# A nanobody against an actinomycete response regulator

The target is a response regulator from Actinomycetes, possibly just one domain of the protein.

Target sequence: MTATPGRRLRIIIADDQASVRQGLELLLGALPDFDVVAAAADGRQAVDQVAEHHPDAILLDLHMPVMDGVEATRILTAEHPEVAIVVLTTYFDDASVLDALRGGARSYLTKDADRKDIAHALRAAADGLAVFDPRVHAALLSA

Starting nanobody: DVQLQASGGGSVQAGGSLRLSCVASQNISKFFLIGWYRQVPGSQRERVALISNDNIMYAGSVEGRFTISRDNAKNSIYLQMNNLKPEDSAVYYCRAFDNKSYWGQGTQVTVSS

A model of the two together, with the target as the first chain:
Amino acid sequence: MTATPGRRLRIIIADDQASVRQGLELLLGALPDFDVVAAAADGRQAVDQVAEHHPDAILLDLHMPVMDGVEATRILTAEHPEVAIVVLTTYFDDASVLDALRGGARSYLTKDADRKDIAHALRAAADGLAVFDPRVHAALLSA
Amino acid sequence: DVQLQASGGGSVQAGGSLRLSCVASQNISKFFLIGWYRQVPGSQRERVALISNDNIMYAGSVEGRFTISRDNAKNSIYLQMNNLKPEDSAVYYCRAFDNKSYWGQGTQVTVSS
């Protein structure tokens, strides 16, 4: 569907790997309907950047130093319930995904997801919709 | 049904200090997050300081001047506010959170220049 003209989805990217952050910034920054307003290398920075920038959504890695993504999700839900949280995981059967969902995350994807699927998930999450990676979904059902 | 009672606000000259206290009706150690937030009329409530598990986080504007602490035996949350500035004037609210928010009634802090 077409985006509303003149309104860009404001997002924050939080991942401890600089190459992942830079790749996602380039990917999403190239899209006309996205505005990457900040980046964070750990969960503490992610919480602070959300408070400062008031994004529509955050793309949040689960395993980060200082404060992990599950803890960050719980704090963000407590302080900014309006911000959509889309978590990224390395493994589709990561037990931390369930903890993040219980903490208020809206959607989850694996880091090897197609880049256009990441953009789709962020758009959907900002509209209040959940997107689930089929592989993660299958792993949760078999557990 | 957790009740939080905030106190310790008042008027003070710039550079002064105040200590806010918040007494909970239940054991505060069970909450995921405890903290202090403030609100200026016409603005949204903003974080001043929080404790969550092993994390203590401050708003950048108060870091180095304010200290959050707790006393689990007294079910109390404290905010020591030093070197106060006029821009610190606000209503201060204590909070306890697990999967539900509990807020104190607020205590006014007014800092004159």

The site spans target helix residues Arg44, Val47, Asp48, Glu71, Arg74, Ile75, Thr77, Ala78, Glu79 and Arg102, plus loop residues Val66 and Met67. Numbering runs sequentially along each chain, not by an antibody scheme. All structures and binding effects here come from computation rather than measurement.

## Around the target's Ala78 and Glu71

Trial 1. The predicted effect of Phe97Tyr, in the nanobody's CDR3, is stronger binding. Both rings rest against the target's Ala78, so the contacts do not explain the gain from the added hydroxyl. This variant becomes the current lead.

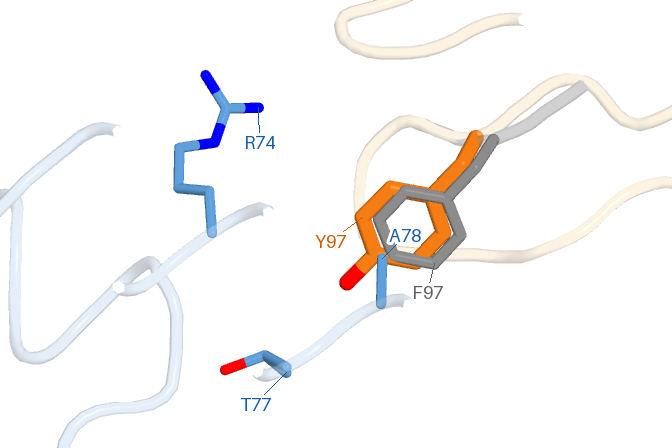
Phe97Tyr beside Arg74, Thr77 and Ala78, with the old side chain gray, the new one orange and target residues blue. The close-ups each come from a single predicted structure, whose polar contacts are dashed; a bond that most other predictions lack is treated as absent in the text.

Trial 2. Predicted binding for Ser52Ala with Asn53Gly, in CDR2, seems level with the current lead, which stays. Both positions give up hydrogen bonds to the target's Glu71, though Ala52 still touches Ile75. Those bonds may be dispensable, or the substitutions may offset each other.

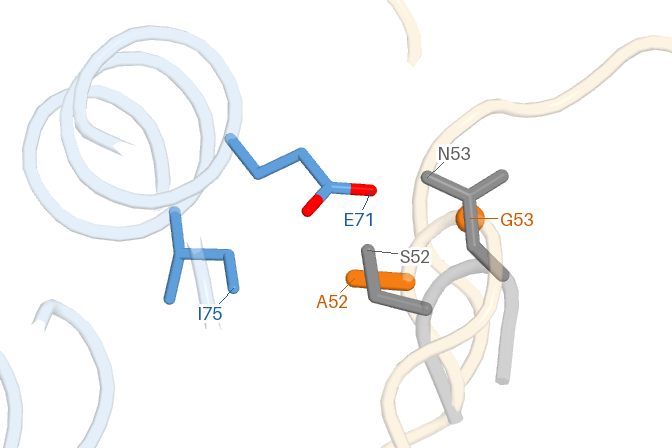
Ser52Ala and Asn53Gly near target Glu71 and Ile75.

Trial 3. Here Arg95Phe, in CDR3, sharply lowers predicted binding. Arginine lies against the target's Ala78 and hydrogen-bonds to its backbone, a bond a phenyl ring cannot supply. The variant has no reliable modelled pose and is dropped.

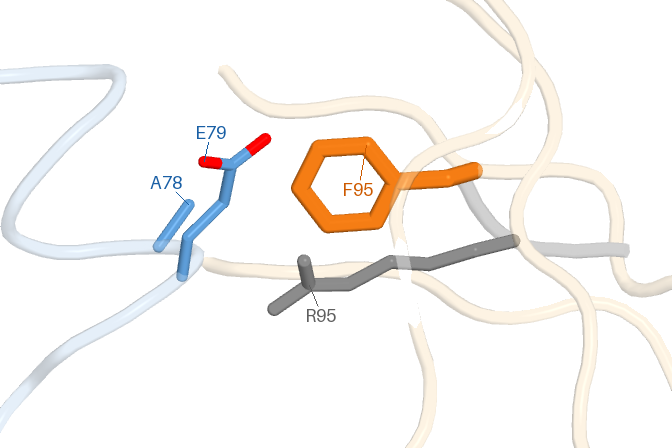
Arg95Phe near target Ala78 and Glu79.

## CDR2 across the site

Trial 4. The expected effect of Leu50Phe with Ile56Met is that binding gets neither stronger nor weaker. Phe50 settles against the target's Ile75 and Glu79, which leucine only grazes. Position 56 bonds to the target's Arg44 through its backbone, which methionine does equally well. The current lead stands.

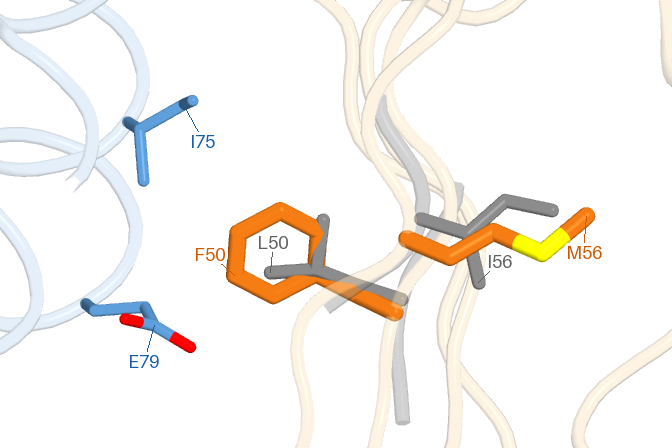
Leu50Phe and Ile56Met, with target Ile75 and Glu79.

Trial 5. Modelled binding for Ser52Asn with Asn55His seems lower than for the current lead. Asn52 keeps serine's hydrogen bond to the target's Glu71 and presses closer. His55 stays on Met67 but trades the Glu71 bond for one to the Val66 backbone. Crowding near Glu71 is a possible cause, and the pair is dropped.

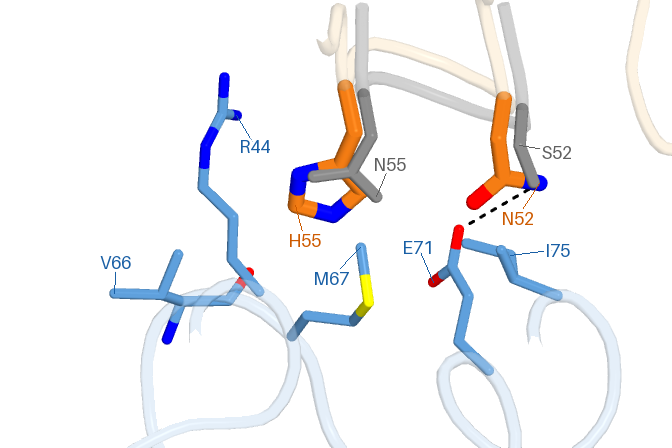
Ser52Asn and Asn55His near target Val66, Met67, Glu71 and Ile75.

Trial 6. Here Asn55Gln with Tyr97Thr lowers predicted binding. Gln55 also bonds to the target's Val66 backbone instead of Glu71, while the short Thr97 loses hold of Ala78. The binder's Phe32 leaves Glu71 and Ile75, and its Asp98 loses a salt bridge to Arg74. Either substitution could be responsible, and neither is kept.

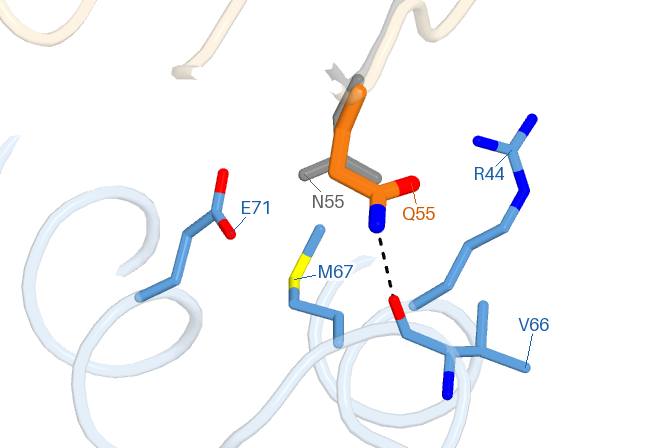
Asn55Gln near target Arg44, Val66, Met67 and Glu71.

Trial 7. The predicted effect of Asn55His with Met57Leu is stronger binding. This time His55 hydrogen-bonds to both the target's Glu71 and its Val66 backbone, still touching Met67. Leu57 retains methionine's contacts with Arg44 and Val47 and adds Met67. The pair plausibly covers this partly hydrophobic patch better, though the credit cannot be divided. Both enter the current lead.

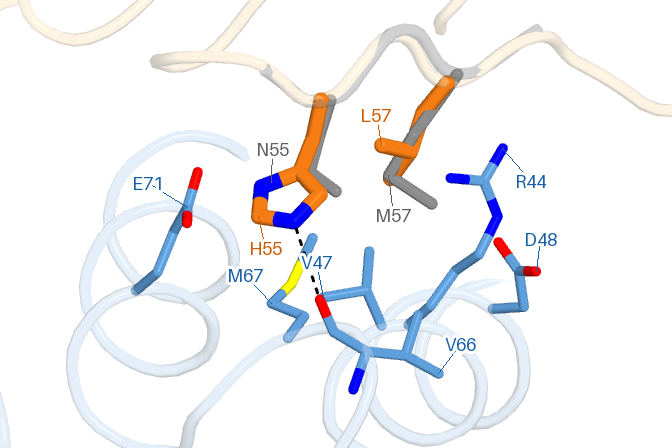
Asn55His and Met57Leu near target Arg44, Val47, Val66, Met67 and Glu71.

Trial 8. Predicted binding for Ser52His seems far lower than for the current lead, with no dependable pose. Serine fits against the target's Glu71 and Ile75, where an imidazole ring probably lacks room. Ser52 stays.

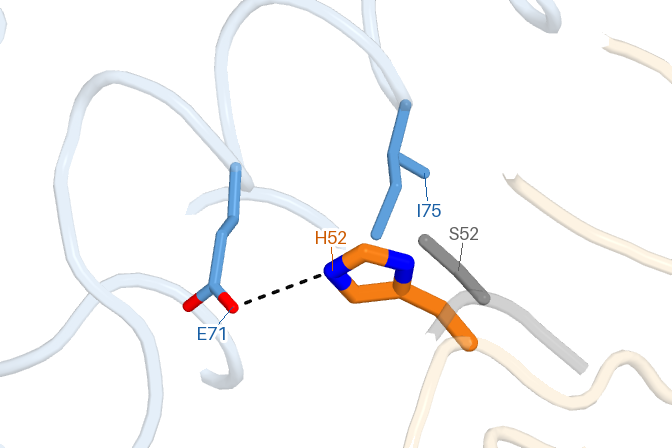
Ser52His near target Glu71 and Ile75.

Trial 9. Here Leu50Tyr greatly lowers predicted binding and is dropped. Like phenylalanine, tyrosine makes fuller contact with the target's Ile75 and Glu79. But the binder's Ser52 loses its bond to Glu71, His55 loses its bond to Val66, and Arg95 shifts from packing against Ala78 to pairing with Glu79. Since the Phe50 variant is tolerated, the hydroxyl may be what unsettles the interface, though the backgrounds differ.

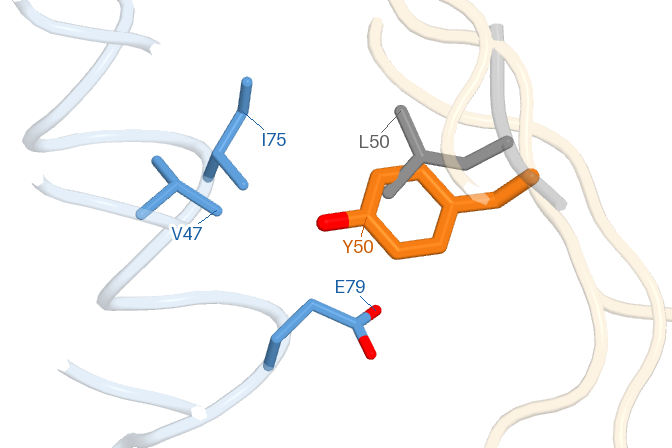
Leu50Tyr near target Val47, Ile75 and Glu79.

## Along the target helix from Glu71 to Glu79

Trial 10. The computed effect of Arg95Ser is much weaker binding, and no convincing pose emerges. Serine can donate a hydrogen bond but is probably too short to reach the target's Ala78 backbone. Together with the phenylalanine result, this suggests a need for both length and a polar, positive tip. Arg95 stays.

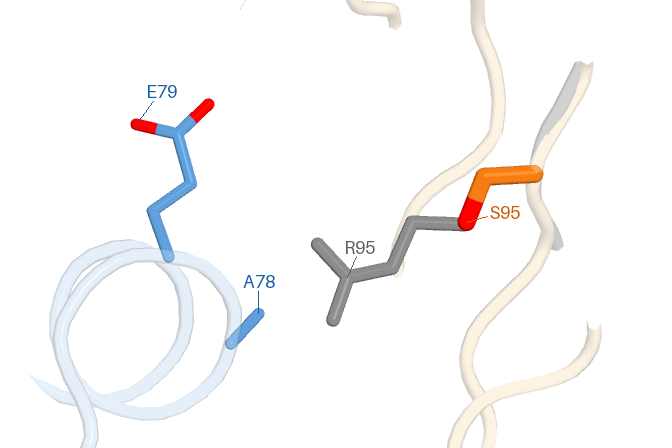
Arg95Ser laid onto the earlier design's pose, near target Ala78 and Glu79.

Trial 11. Modelled binding for Ser52Ala alone seems higher than for the current lead, which it replaces. Alanine keeps contact with the target's Ile75 and gives up the Glu71 hydrogen bond, while the binder's Phe32 and Asn53 lose packing against Glu71. A small nonpolar group may suit this spot because burying a hydroxyl costs more than its bond returns. In trial 2, Gly53 or the different background may have hidden the benefit.

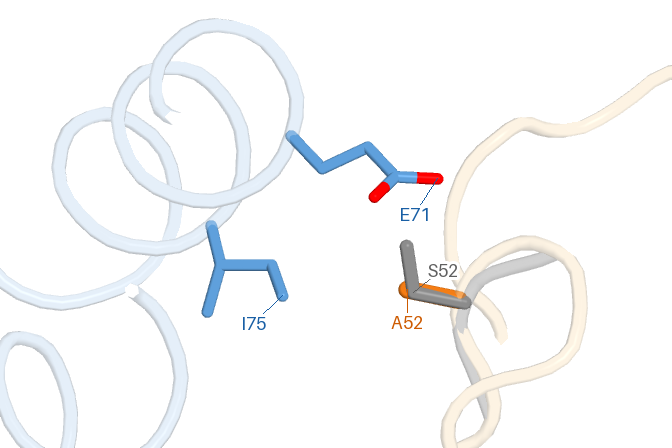
Ser52Ala near target Glu71 and Ile75.

Trial 12. Here Asn53Leu lowers predicted binding. Leucine touches the target's Glu71 but cannot hydrogen-bond to it, probably a poor trade beside a carboxylate. The binder's Phe32 also leaves Ile75, and its Arg47 loses a salt bridge to Glu79 as Arg95 gains one. Asn53 stays.

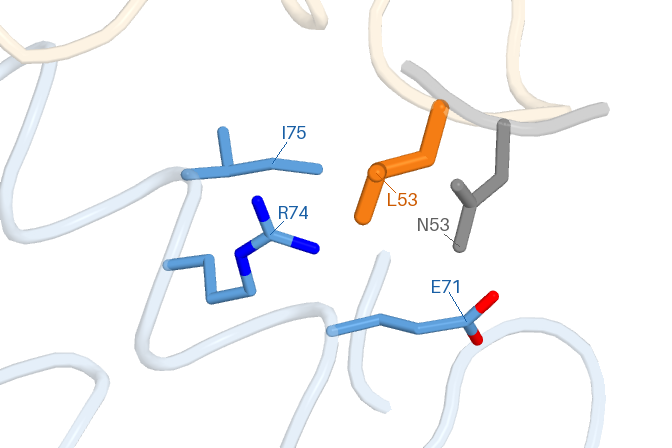
Asn53Leu near target Glu71, Arg74 and Ile75.

Trial 13. The expected effect of Leu50Lys with Tyr97Glu is far weaker binding, without a trustworthy pose. Charges replace a leucine near the target's Ile75 and a ring on its Ala78. Either could be costly to bury beside these nonpolar residues. Neither is kept.

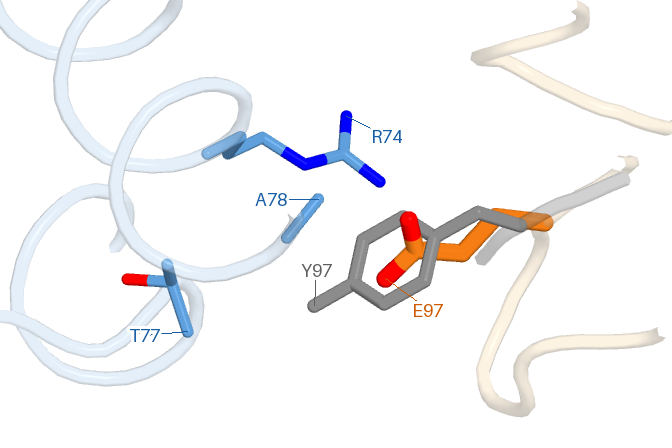
Tyr97Glu laid onto the earlier design's pose, near target Arg74, Thr77 and Ala78.

Trial 14. Predicted binding for Phe32Arg, in CDR1, with Tyr97Leu seems far lower than for the current lead, and the pose is uncertain. The pair removes the rings covering the target's Arg74, Ile75 and Ala78, and Arg32 may also repel Arg74. Their separate effects are unknown, and both are dropped.

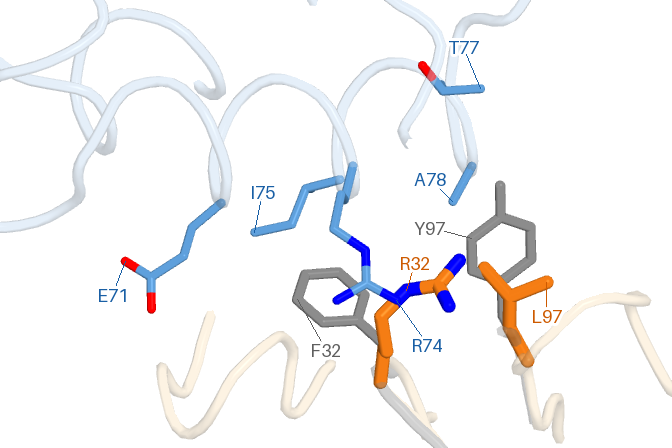
Phe32Arg and Tyr97Leu laid onto the earlier design's pose, near target Arg74, Ile75 and Ala78.

## The target's Met67 patch and Ala78

Trial 15. Here His55Tyr with Leu57Ile lowers predicted binding. Tyr55 still touches the target's Met67 and Glu71 but lacks histidine's hydrogen bond. Ile57, branched nearer the backbone, keeps Arg44 but loses Val47 and Met67. Either loss could matter, and the current lead stands.

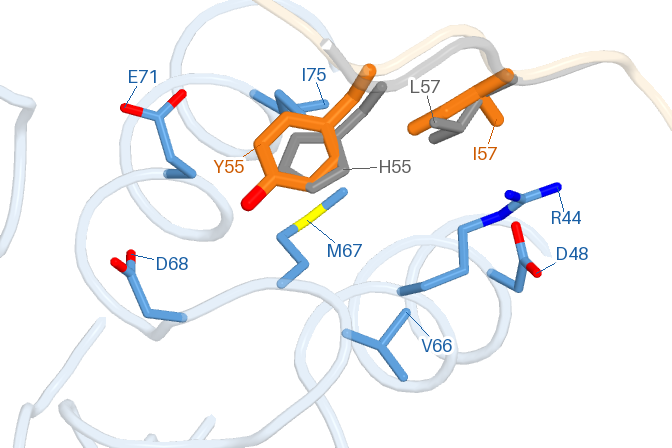
His55Tyr and Leu57Ile near target Arg44, Met67 and Glu71.

Trial 16. The predicted effect of Leu57Trp is weaker binding. Tryptophan keeps leucine's contacts, reaches the target's Ile75 and hydrogen-bonds to Asp48, but the binder's His55 comes away from Glu71. The bulky ring seems to gain contacts at its neighbor's expense. Leu57 stays.

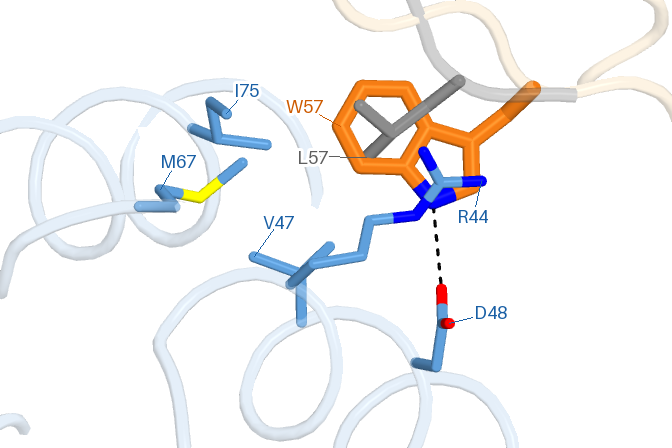
Leu57Trp near target Arg44, Val47, Asp48, Met67 and Ile75.

Trial 17. Modelled binding for Tyr97Gln seems far lower than for the current lead, so Tyr97 stays. Glutamine only brushes the target's Ala78, and the binder's Asp98 loses its salt bridge to Arg74, as in the Thr97 variant. A ring here may both cover Ala78 and hold CDR3 in place.

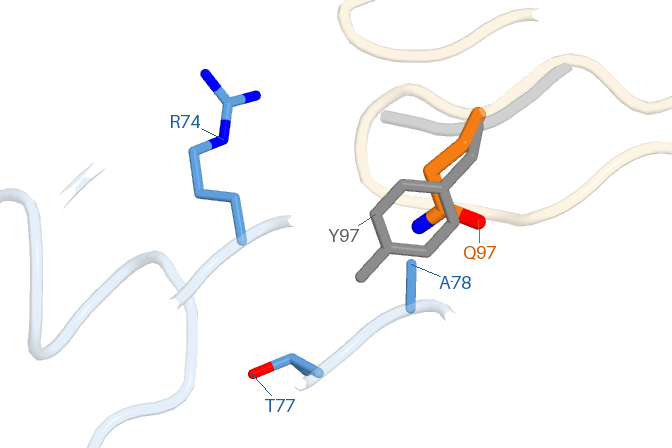
Tyr97Gln near target Arg74, Thr77 and Ala78.

## What the target wants from a binder

The best design carries Ser52Ala, Asn55His, Met57Leu and Phe97Tyr. It has a confidently modelled interface and is predicted to bind far better than the start.

Final sequence: DVQLQASGGGSVQAGGSLRLSCVASQNISKFFLIGWYRQVPGSQRERVALIANDHILYAGSVEGRFTISRDNAKNSIYLQMNNLKPEDSAVYYCRAYDNKSYWGQGTQVTVSS

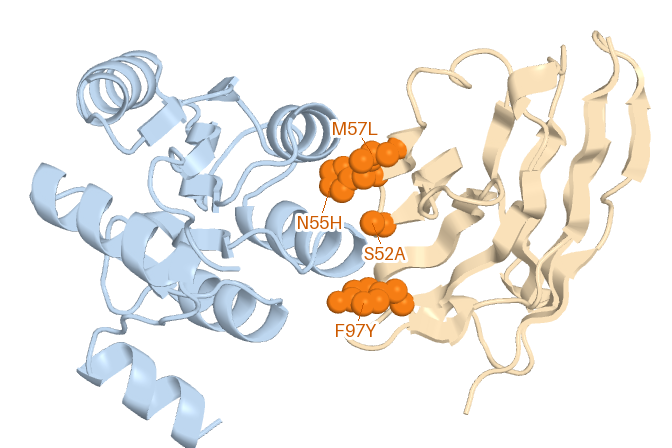
The final complex, with the target pale blue, the binder pale orange and side chains that differ from the start as orange spheres.

In CDR3, the predictions favor Arg95 reaching the target's Ala78 backbone and an aromatic ring, preferably tyrosine, at 97, with Asp98 paired to the target's Arg74. In CDR2 they favor a small nonpolar Ala52 against Ile75, the hydrogen-bond donors Asn53 and His55 facing Glu71, and a medium-sized hydrophobic Leu57 over Arg44, Val47 and Met67. The binder's Phe32 covers Arg74 and Ile75, and its framework Tyr37 and Arg47 engage Glu79, though none of these is varied alone.

The predictions argue against replacing Arg95, losing the ring at 97, adding bulk at 52 or 57, and placing tyrosine at 50 or leucine at 53. Charges at 32, 50 and 97 fare poorly, but are tried only in pairs of substitutions. Added contacts are no guarantee of better predicted binding, especially when they disturb those a neighbor already makes.